Interviewer: The target is a MaoC dehydratase-like protein from Actinophytocola, possibly just one domain of it: MENLPELRLRPDLLDTVRYAAAMWEFQLLHFDHERARVEGLERSIVQGPLLGTYLARVLAPAGEVEHLEWRNHAVVPVGTDLVCGGTVDPETGAADVWIRNGDGTTVVTGSARVRS

The starting antibody Fv, with its heavy chain (HC) and light chain (LC) each numbered sequentially, is: VH: EVQLQESGPSLVKPSQTLSLTCSVTGDSVAYYDRSWIRKFPGNKLEYMGYIDFRGDAEYHPSLKSRISITRDTSKNQHYLQLSSVTTEDTATYYCANYDLNYWGEGTLVTVSA VL: DIVLTQSPATLSVTPGDSVSLSCRASQSVRKNLHWYQQKSHESPRLLIKYTTESLSGIPSRFSGSGSGTDFTLSINSVETEDFGMYFCQQSKSEPYTFGGGTKLEIK

Folding the sequences together gives this model.
Amino acid sequence: MENLPELRLRPDLLDTVRYAAAMWEFQLLHFDHERARVEGLERSIVQGPLLGTYLARVLAPAGEVEHLEWRNHAVVPVGTDLVCGGTVDPETGAADVWIRNGDGTTVVTGSARVRS
Amino acid sequence: EVQLQESGPSLVKPSQTLSLTCSVTGDSVAYYDRSWIRKFPGNKLEYMGYIDFRGDAEYHPSLKSRISITRDTSKNQHYLQLSSVTTEDTATYYCANYDLNYWGEGTLVTVSA
Amino acid sequence: DIVLTQSPATLSVTPGDSVSLSCRASQSVRKNLHWYQQKSHESPRLLIKYTTESLSGIPSRFSGSGSGTDFTLSINSVETEDFGMYFCQQSKSEPYTFGGGTKLEIK
Repeated sequence: MENLPELRLRPDLLDTVRYAAAMWEFQLLHFDHERARVEGLERSIVQGPLLGTYLARVLAPAGEVEHLEWRNHAVVPVGTDLVCGGTVDPETGAADVWIRNGDGTTVVTGSARVRS
Repeated sequence: EVQLQESGPSLVKPSQTLSLTCSVTGDSVAYYDRSWIRKFPGNKLEYMGYIDFRGDAEYHPSLKSRISITRDTSKNQHYLQLSSVTTEDTATYYCANYDLNYWGEGTLVTVSA
Repeated sequence: DIVLTQSPATLSVTPGDSVSLSCRASQSVRKNLHWYQQKSHESPRLLIKYTTESLSGIPSRFSGSGSGTDFTLSINSVETEDFGMYFCQQSKSEPYTFGGGTKLEIK
């Protein structure tokens, strides 16, 4: 098992708007803090699939991603500092990936297979 | 700082339902998955299950027929119910966050006739 | 269920000794193995996550190694506050499981 290079990010409102525009999915709770408060959240949140793209970026140095699945274990408010990382088995291409917030709490876990 | 505190009865009779509350301060049960763990006499730890931030629960298969984990986001609390208890359910019960880096103080629940 | 077997069950040492605690998994957990310390009358404390990653505030004398099925927690120069129980835990597959523990006690 080898460590993947860490990826450090701080998604902002622009990132959520760019994701929504790219995917043609516009839910106000991702880029309107007042709508998030109506939904019971303190702030707008980062889209779950956008977090998934960060896992793909972590895996890219290891090879072509053949399979990636993940679970979100937390809401990620816009502006949260994130650290993304993981490990890969170079013999099988099996990988474990994760995203942590500034407190070190795991907010996303995932598993993948890469082909080098 | 994140703090978790368990509360509930310390003595439960066999066949009854064990009910515990975890009160959370410093973060929100609406934002994070929450876990329940128990420690039996003899230092055996068992991961009982979790409730995710959306409110969906997952359980240890051996407990699935008699466990329920729920939450109340307005009170920032989550709950454990374990039905049909026996003396074998005597343990110290902990609540924790999903990745187990924040734990409550634990509460001993004795199941005795 | 993935079974974690810890050895030895009890390890008696003098402060200043260096020790290794073993955890063996019944099937590969890759790097998804975590170590906890629990002292009397306290809740478990996470020391090492994902085999080698120390939590903030954990003394540098604690280190983890291994992968797959064989894992080690090393304590270099044991201090008096280190005595207590040590557990490994896997997060590779549900249900997540703990080892039976190793008691570190004063000789």

Designer: All the structures and outcomes here come from computation, and none from experiment.

Interviewer: The first mutant takes LC Lys49 to Arg, in the framework. How does it fare?

Designer: It is predicted to strengthen binding, and becomes the running best. Lysine hydrogen-bonds to the backbone of target Gly104 and sits near the like charge of target Arg100. Arginine keeps both features and also rests against Arg100. Its flat guanidinium group can stack with another despite their shared charge, so the added contact may explain the gain.

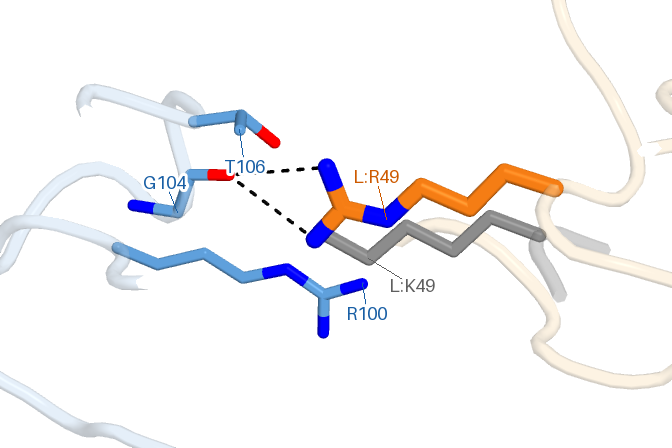
LC Lys49 to Arg beside target Arg100, Gly104 and Thr106, with the old side chain in gray, the new one in orange and the target's residues in blue. Each close-up shows one of several predicted models, with close polar atoms joined by dashes; the text counts only contacts that most of the models share.

Interviewer: What about HC Arg54 to Lys, in CDR-H2?

Designer: It ranks about level with the running best, so Arg54 stays. The arginine only grazes target Asn72, and lysine makes no lasting contact with the target. There seems to be little to lose at this edge of the interface.

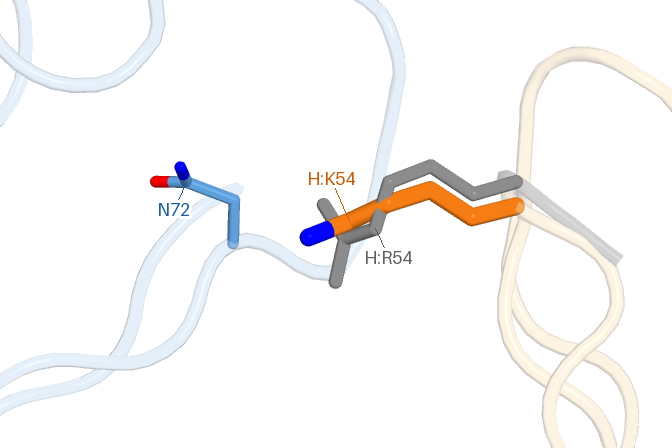
HC Arg54 to Lys, shown with target Asn72.

Interviewer: And HC Tyr98 to Lys, in CDR-H3?

Designer: That swap is predicted to weaken binding sharply, and is dropped. Tyrosine lies against target His73. Lysine hydrogen-bonds to that histidine instead, but brings a positive charge close to target Arg71. Repulsion is a plausible cause, and the new hydrogen bond evidently doesn't make up for the cost.

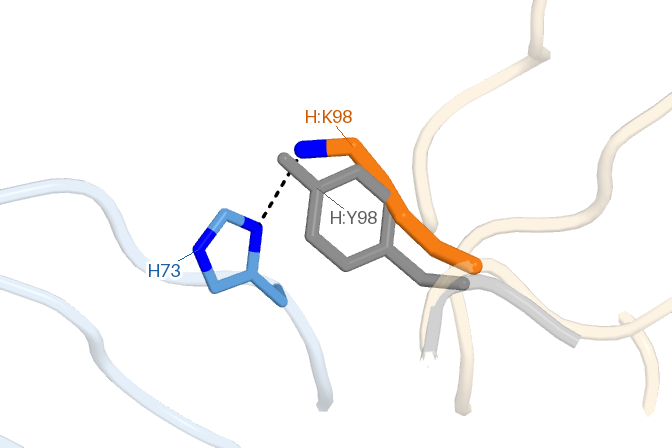
HC Tyr98 to Lys, shown with target His73.

Interviewer: In CDR-H1, what comes of HC Tyr31 to Ile?

Designer: The score is essentially unchanged, and tyrosine remains. It touches target Leu41 and Val75, hydrogen-bonds to the backbone of target Glu42, and pairs its own backbone with that of Val75. Isoleucine gives up Leu41 and Glu42 but holds on to Val75, through both side chain and backbone. That suggests the tyrosine's longer reach is dispensable.

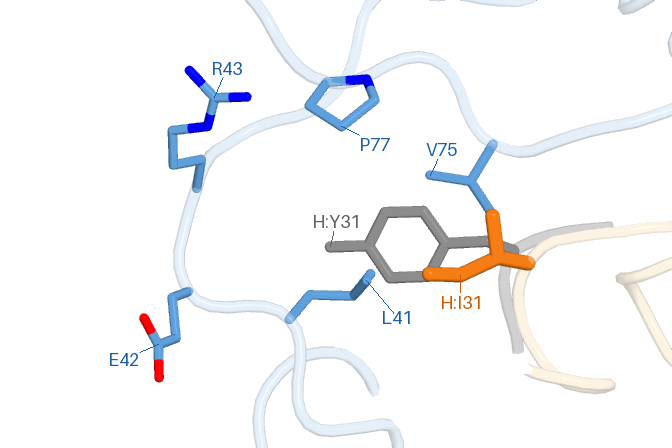
HC Tyr31 to Ile among target Leu41, Glu42, Val75 and Pro77.

Interviewer: Next door, how does HC Tyr32 to Leu compare?

Designer: It ranks neither higher nor lower, and isn't kept. Leucine nestles against target Ala74 and Thr105 as tyrosine does, but has no hydroxyl to bond with target Asn101. Meanwhile, the binder's HC Asn101 gains a hydrogen bond to target Thr105. Either that compensates, or filling the space matters more than the lost bond.

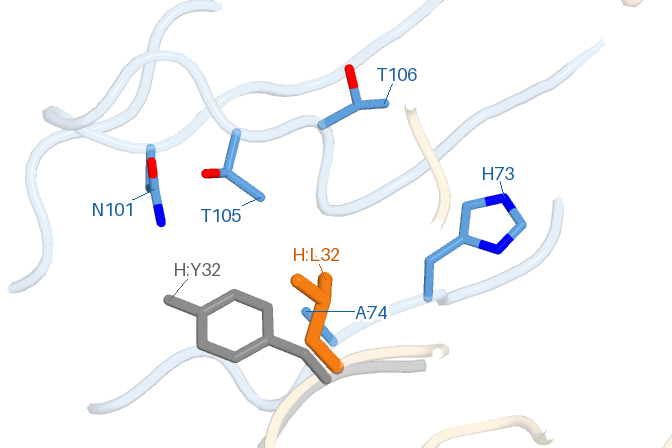
HC Tyr32 to Leu near target Ala74, Asn101 and Thr105.

Interviewer: Back in the framework, what does LC Arg49 to Gly do?

Designer: It is predicted to diminish binding, so Arg49 stays. Glycine loses both the contact with target Arg100 and the hydrogen bond to target Gly104. Other parts shift too. Target Arg71 trades its salt bridge with LC Glu94 for one with HC Asp52, while HC Asp99 meets target Thr105 and LC Lys31 meets target Thr87. Those gains don't rescue the mutant, which suggests that a long side chain reaching the target is valuable at LC position 49.

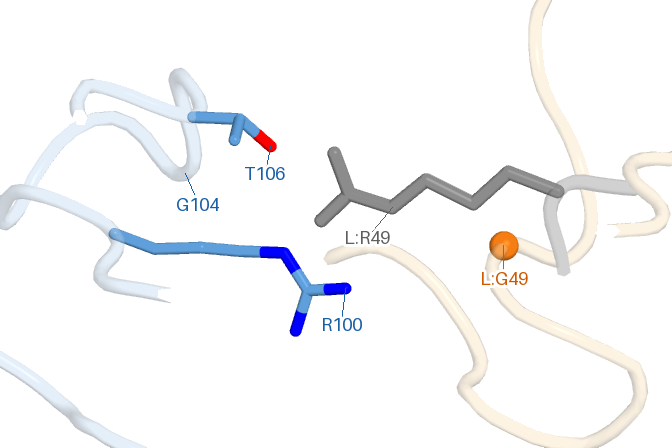
LC Arg49 to Gly, shown with target Arg100, Gly104 and Thr106.

Interviewer: Where does LC Arg30 to Tyr, in CDR-L1, land?

Designer: This mutant is inferior by the score and is set aside. Arginine leans on target Met1 and forms a salt bridge with target Asp96. Tyrosine keeps Met1 and adds target Ala94, but cannot supply the charge. HC Tyr98 also picks up a hydrogen bond to target His73. I infer that pairing with Asp96 is worth more than these additions.

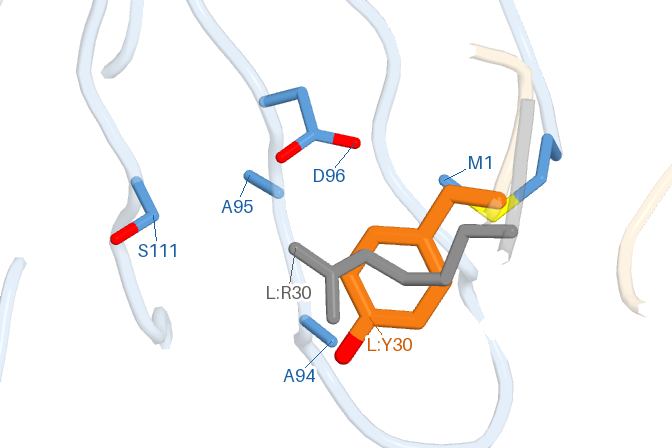
LC Arg30 to Tyr near target Met1, Ala94 and Asp96.

Interviewer: How about LC Tyr50 to Arg, in CDR-L2?

Designer: It is predicted to boost binding, and joins LC Arg49 in the running best. Tyrosine merely brushes target Arg100 and Thr109. Arginine engages the target's strands, with a hydrogen bond to Thr87, a salt bridge to Asp96 and contact with Trp98. Its flat, charged tip suits a surface where an acid lies near an aromatic ring. Together, these contacts appear to outweigh the nearby like charge of target Arg100.

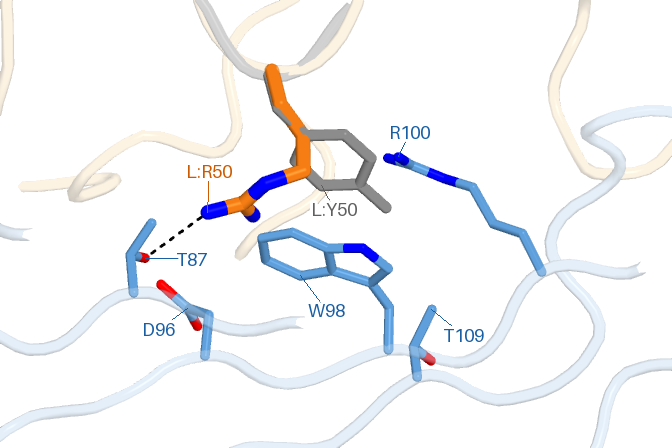
LC Tyr50 to Arg among target Thr87, Asp96, Trp98 and Arg100.

Interviewer: What happens with HC Tyr98 to Asn?

Designer: Predicted binding holds about steady, and Tyr98 is retained. Asparagine still touches target His73 and adds a hydrogen bond to the backbone of target Thr106, while HC Asp99 settles against target Thr105. So a ring isn't essential here. Since this small neutral residue is tolerated, lysine's trouble more likely comes from its charge or length.

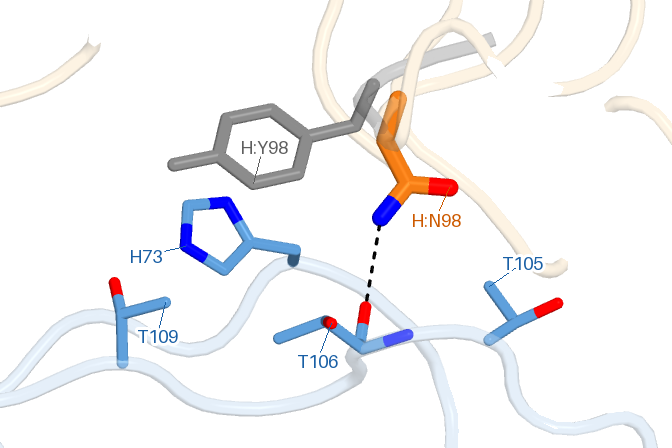
HC Tyr98 to Asn near target His73, Thr105 and Thr106.

Interviewer: And HC Phe53 to Tyr, in CDR-H2?

Designer: The two rank about equally, so phenylalanine stays. Either ring lies along the target stretch of Asn72, His73, Ala74 and Val75. The added hydroxyl finds no hydrogen-bond partner on the target, so the shared ring presumably does the work.

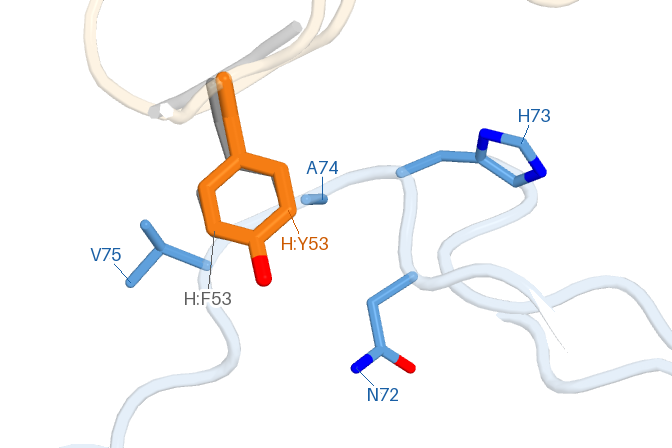
HC Phe53 to Tyr alongside target Asn72, His73, Ala74 and Val75.

Interviewer: What does HC Tyr98 to Arg give?

Designer: It ranks lower than the running best and is discarded. Arginine preserves tyrosine's contact with target His73 but, like lysine, puts a positive charge near target Arg71. HC Asp33 also loses a hydrogen bond to His73. Both the repulsion and the disturbed neighbour could contribute.

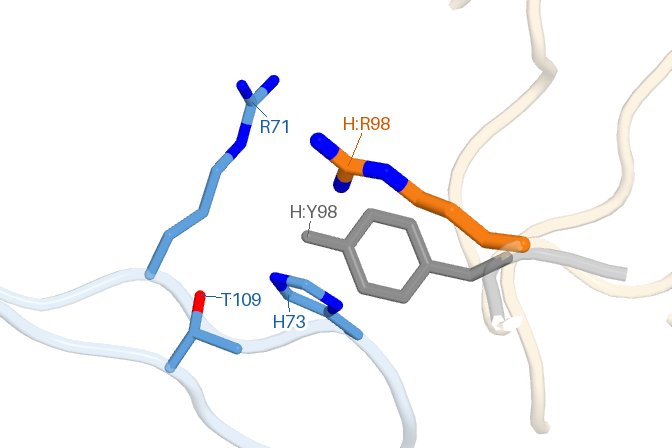
HC Tyr98 to Arg, shown with target Arg71 and His73.

Interviewer: Moving along CDR-H3, how does HC Asp99 to Asn do?

Designer: No real change in binding is predicted, and aspartate remains. Both residues sit against target Thr106 and hydrogen-bond to its side chain and backbone. The position seems to call for a short polar group, with the negative charge optional.

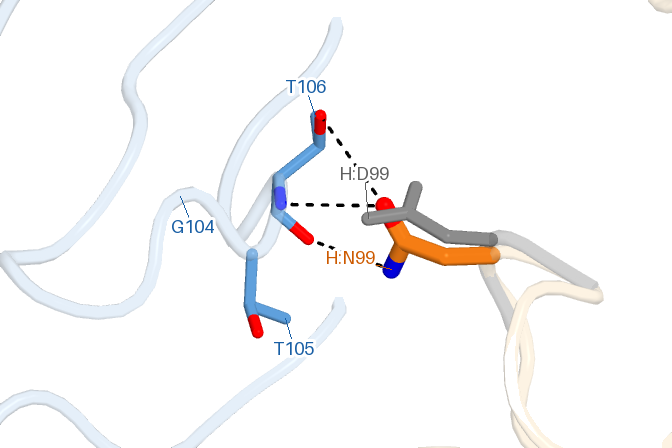
HC Asp99 to Asn beside target Gly104, Thr105 and Thr106.

Interviewer: What about HC Tyr50 to Trp, in CDR-H2?

Designer: By the score it is roughly a tie, which leaves Tyr50 in place. In the running best, tyrosine both touches target Arg71 and hydrogen-bonds to it. Tryptophan keeps the contact without the bond. Aromatic faces are good partners for arginine, and the larger ring may offset what is lost.

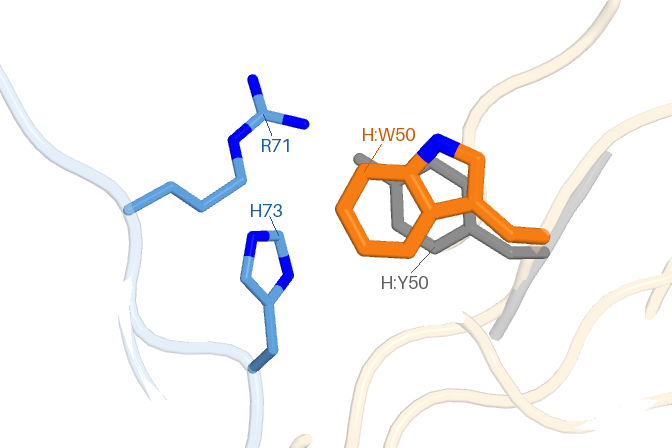
HC Tyr50 to Trp, shown with target Arg71 and His73.

Interviewer: And HC Tyr31 to Phe?

Designer: Its rank hardly moves, so it isn't carried forward. Phenylalanine keeps target Leu41 and Val75, including the backbone pairing with Val75. It loses the hydrogen bond to target Glu42 and a contact that tyrosine now makes with target Pro77. As with isoleucine, the hydroxyl looks expendable while Val75 stays engaged.

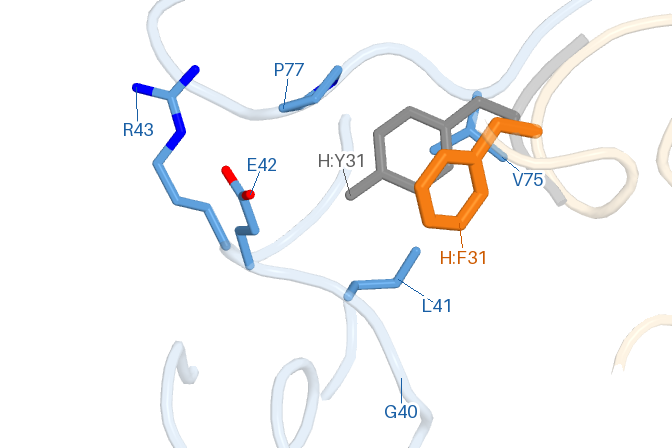
HC Tyr31 to Phe among target Leu41, Glu42, Val75 and Pro77.

Interviewer: What is the result for HC Arg34 to Trp, in CDR-H1?

Designer: This mutant is superior by the score and takes over as the running best. Neither residue makes a stable contact with the target, so the contacts don't explain it. Tryptophan might support the binding loops from within the antibody, but that is conjecture.

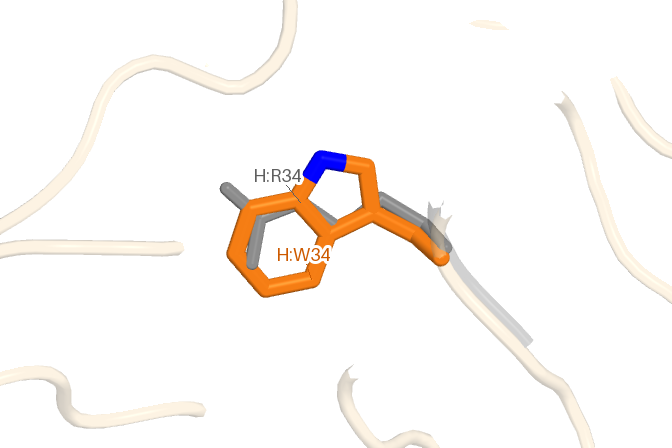
HC Arg34 to Trp, with no target residue near enough to be drawn.

Interviewer: With HC Trp34 in place, how does HC Tyr98 to Arg compare?

Designer: It is predicted to weaken binding here too, and tyrosine stays. Arginine replaces the ring's snug contact with a hydrogen bond to target His73, and elsewhere HC Asp27 comes near the like charge of target Asp103. This time no close approach to target Arg71 appears, so direct repulsion from it can't be the whole story. The consistent pattern is that long, positive side chains fare poorly at this position.

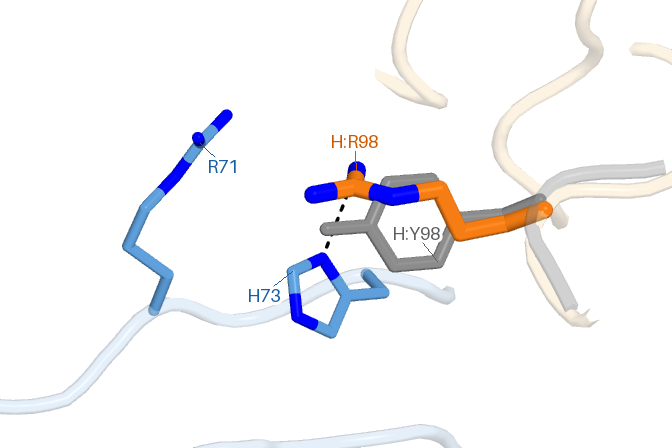
HC Tyr98 to Arg on the HC Trp34 background, shown with target Arg71 and His73.

Interviewer: Which design comes out best overall?

Designer: The one combining LC Lys49 to Arg, LC Tyr50 to Arg and HC Arg34 to Trp. It ranks far higher than the start, and its interface is predicted with confidence, though whether it really binds is unknown.

Its sequence is: VH: EVQLQESGPSLVKPSQTLSLTCSVTGDSVAYYDWSWIRKFPGNKLEYMGYIDFRGDAEYHPSLKSRISITRDTSKNQHYLQLSSVTTEDTATYYCANYDLNYWGEGTLVTVSA VL: DIVLTQSPATLSVTPGDSVSLSCRASQSVRKNLHWYQQKSHESPRLLIRRTTESLSGIPSRFSGSGSGTDFTLSINSVETEDFGMYFCQQSKSEPYTFGGGTKLEIK

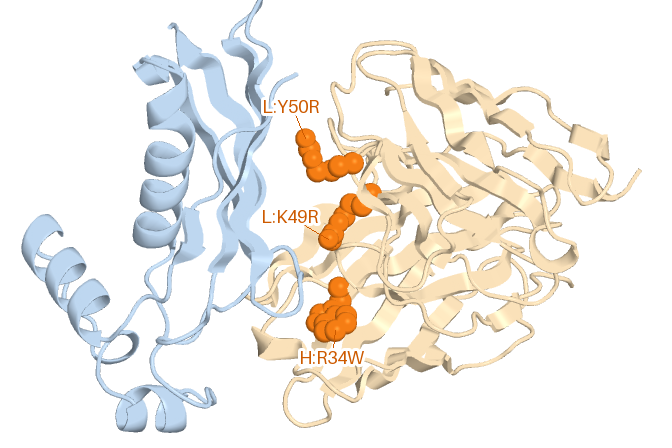
The whole final complex, with the target in pale blue, the binder in pale orange and the side chains that differ from the start as orange spheres.

Interviewer: So what does this target want from a binder?

Designer: On the LC side, the predictions favor arginines. Arg30 pairs with target Asp96, which LC Asn32 also hydrogen-bonds. Arg49 reaches target Arg100 and Gly104, with LC Glu53 providing a salt bridge to Arg100. Arg50 engages target Thr87 and Trp98. Its own salt bridge to Asp96 is absent from the final model, so that link is less certain.

The HC grips the target from Arg71 to Val75, along with Thr105 and Thr106. There the predictions are compatible with hydrophobic side chains at HC positions 31 and 32, aromatic rings at 50 and 53, and a short polar residue at 99. HC Asp33 bonds to target His73, though no swap tests it. Tryptophan is favored over arginine at HC position 34, away from the target.

They argue against trimming LC Arg49 to glycine, trading LC Arg30's charge for a ring, or placing lysine or arginine at HC position 98, where a neutral tyrosine or asparagine sits comfortably against target His73.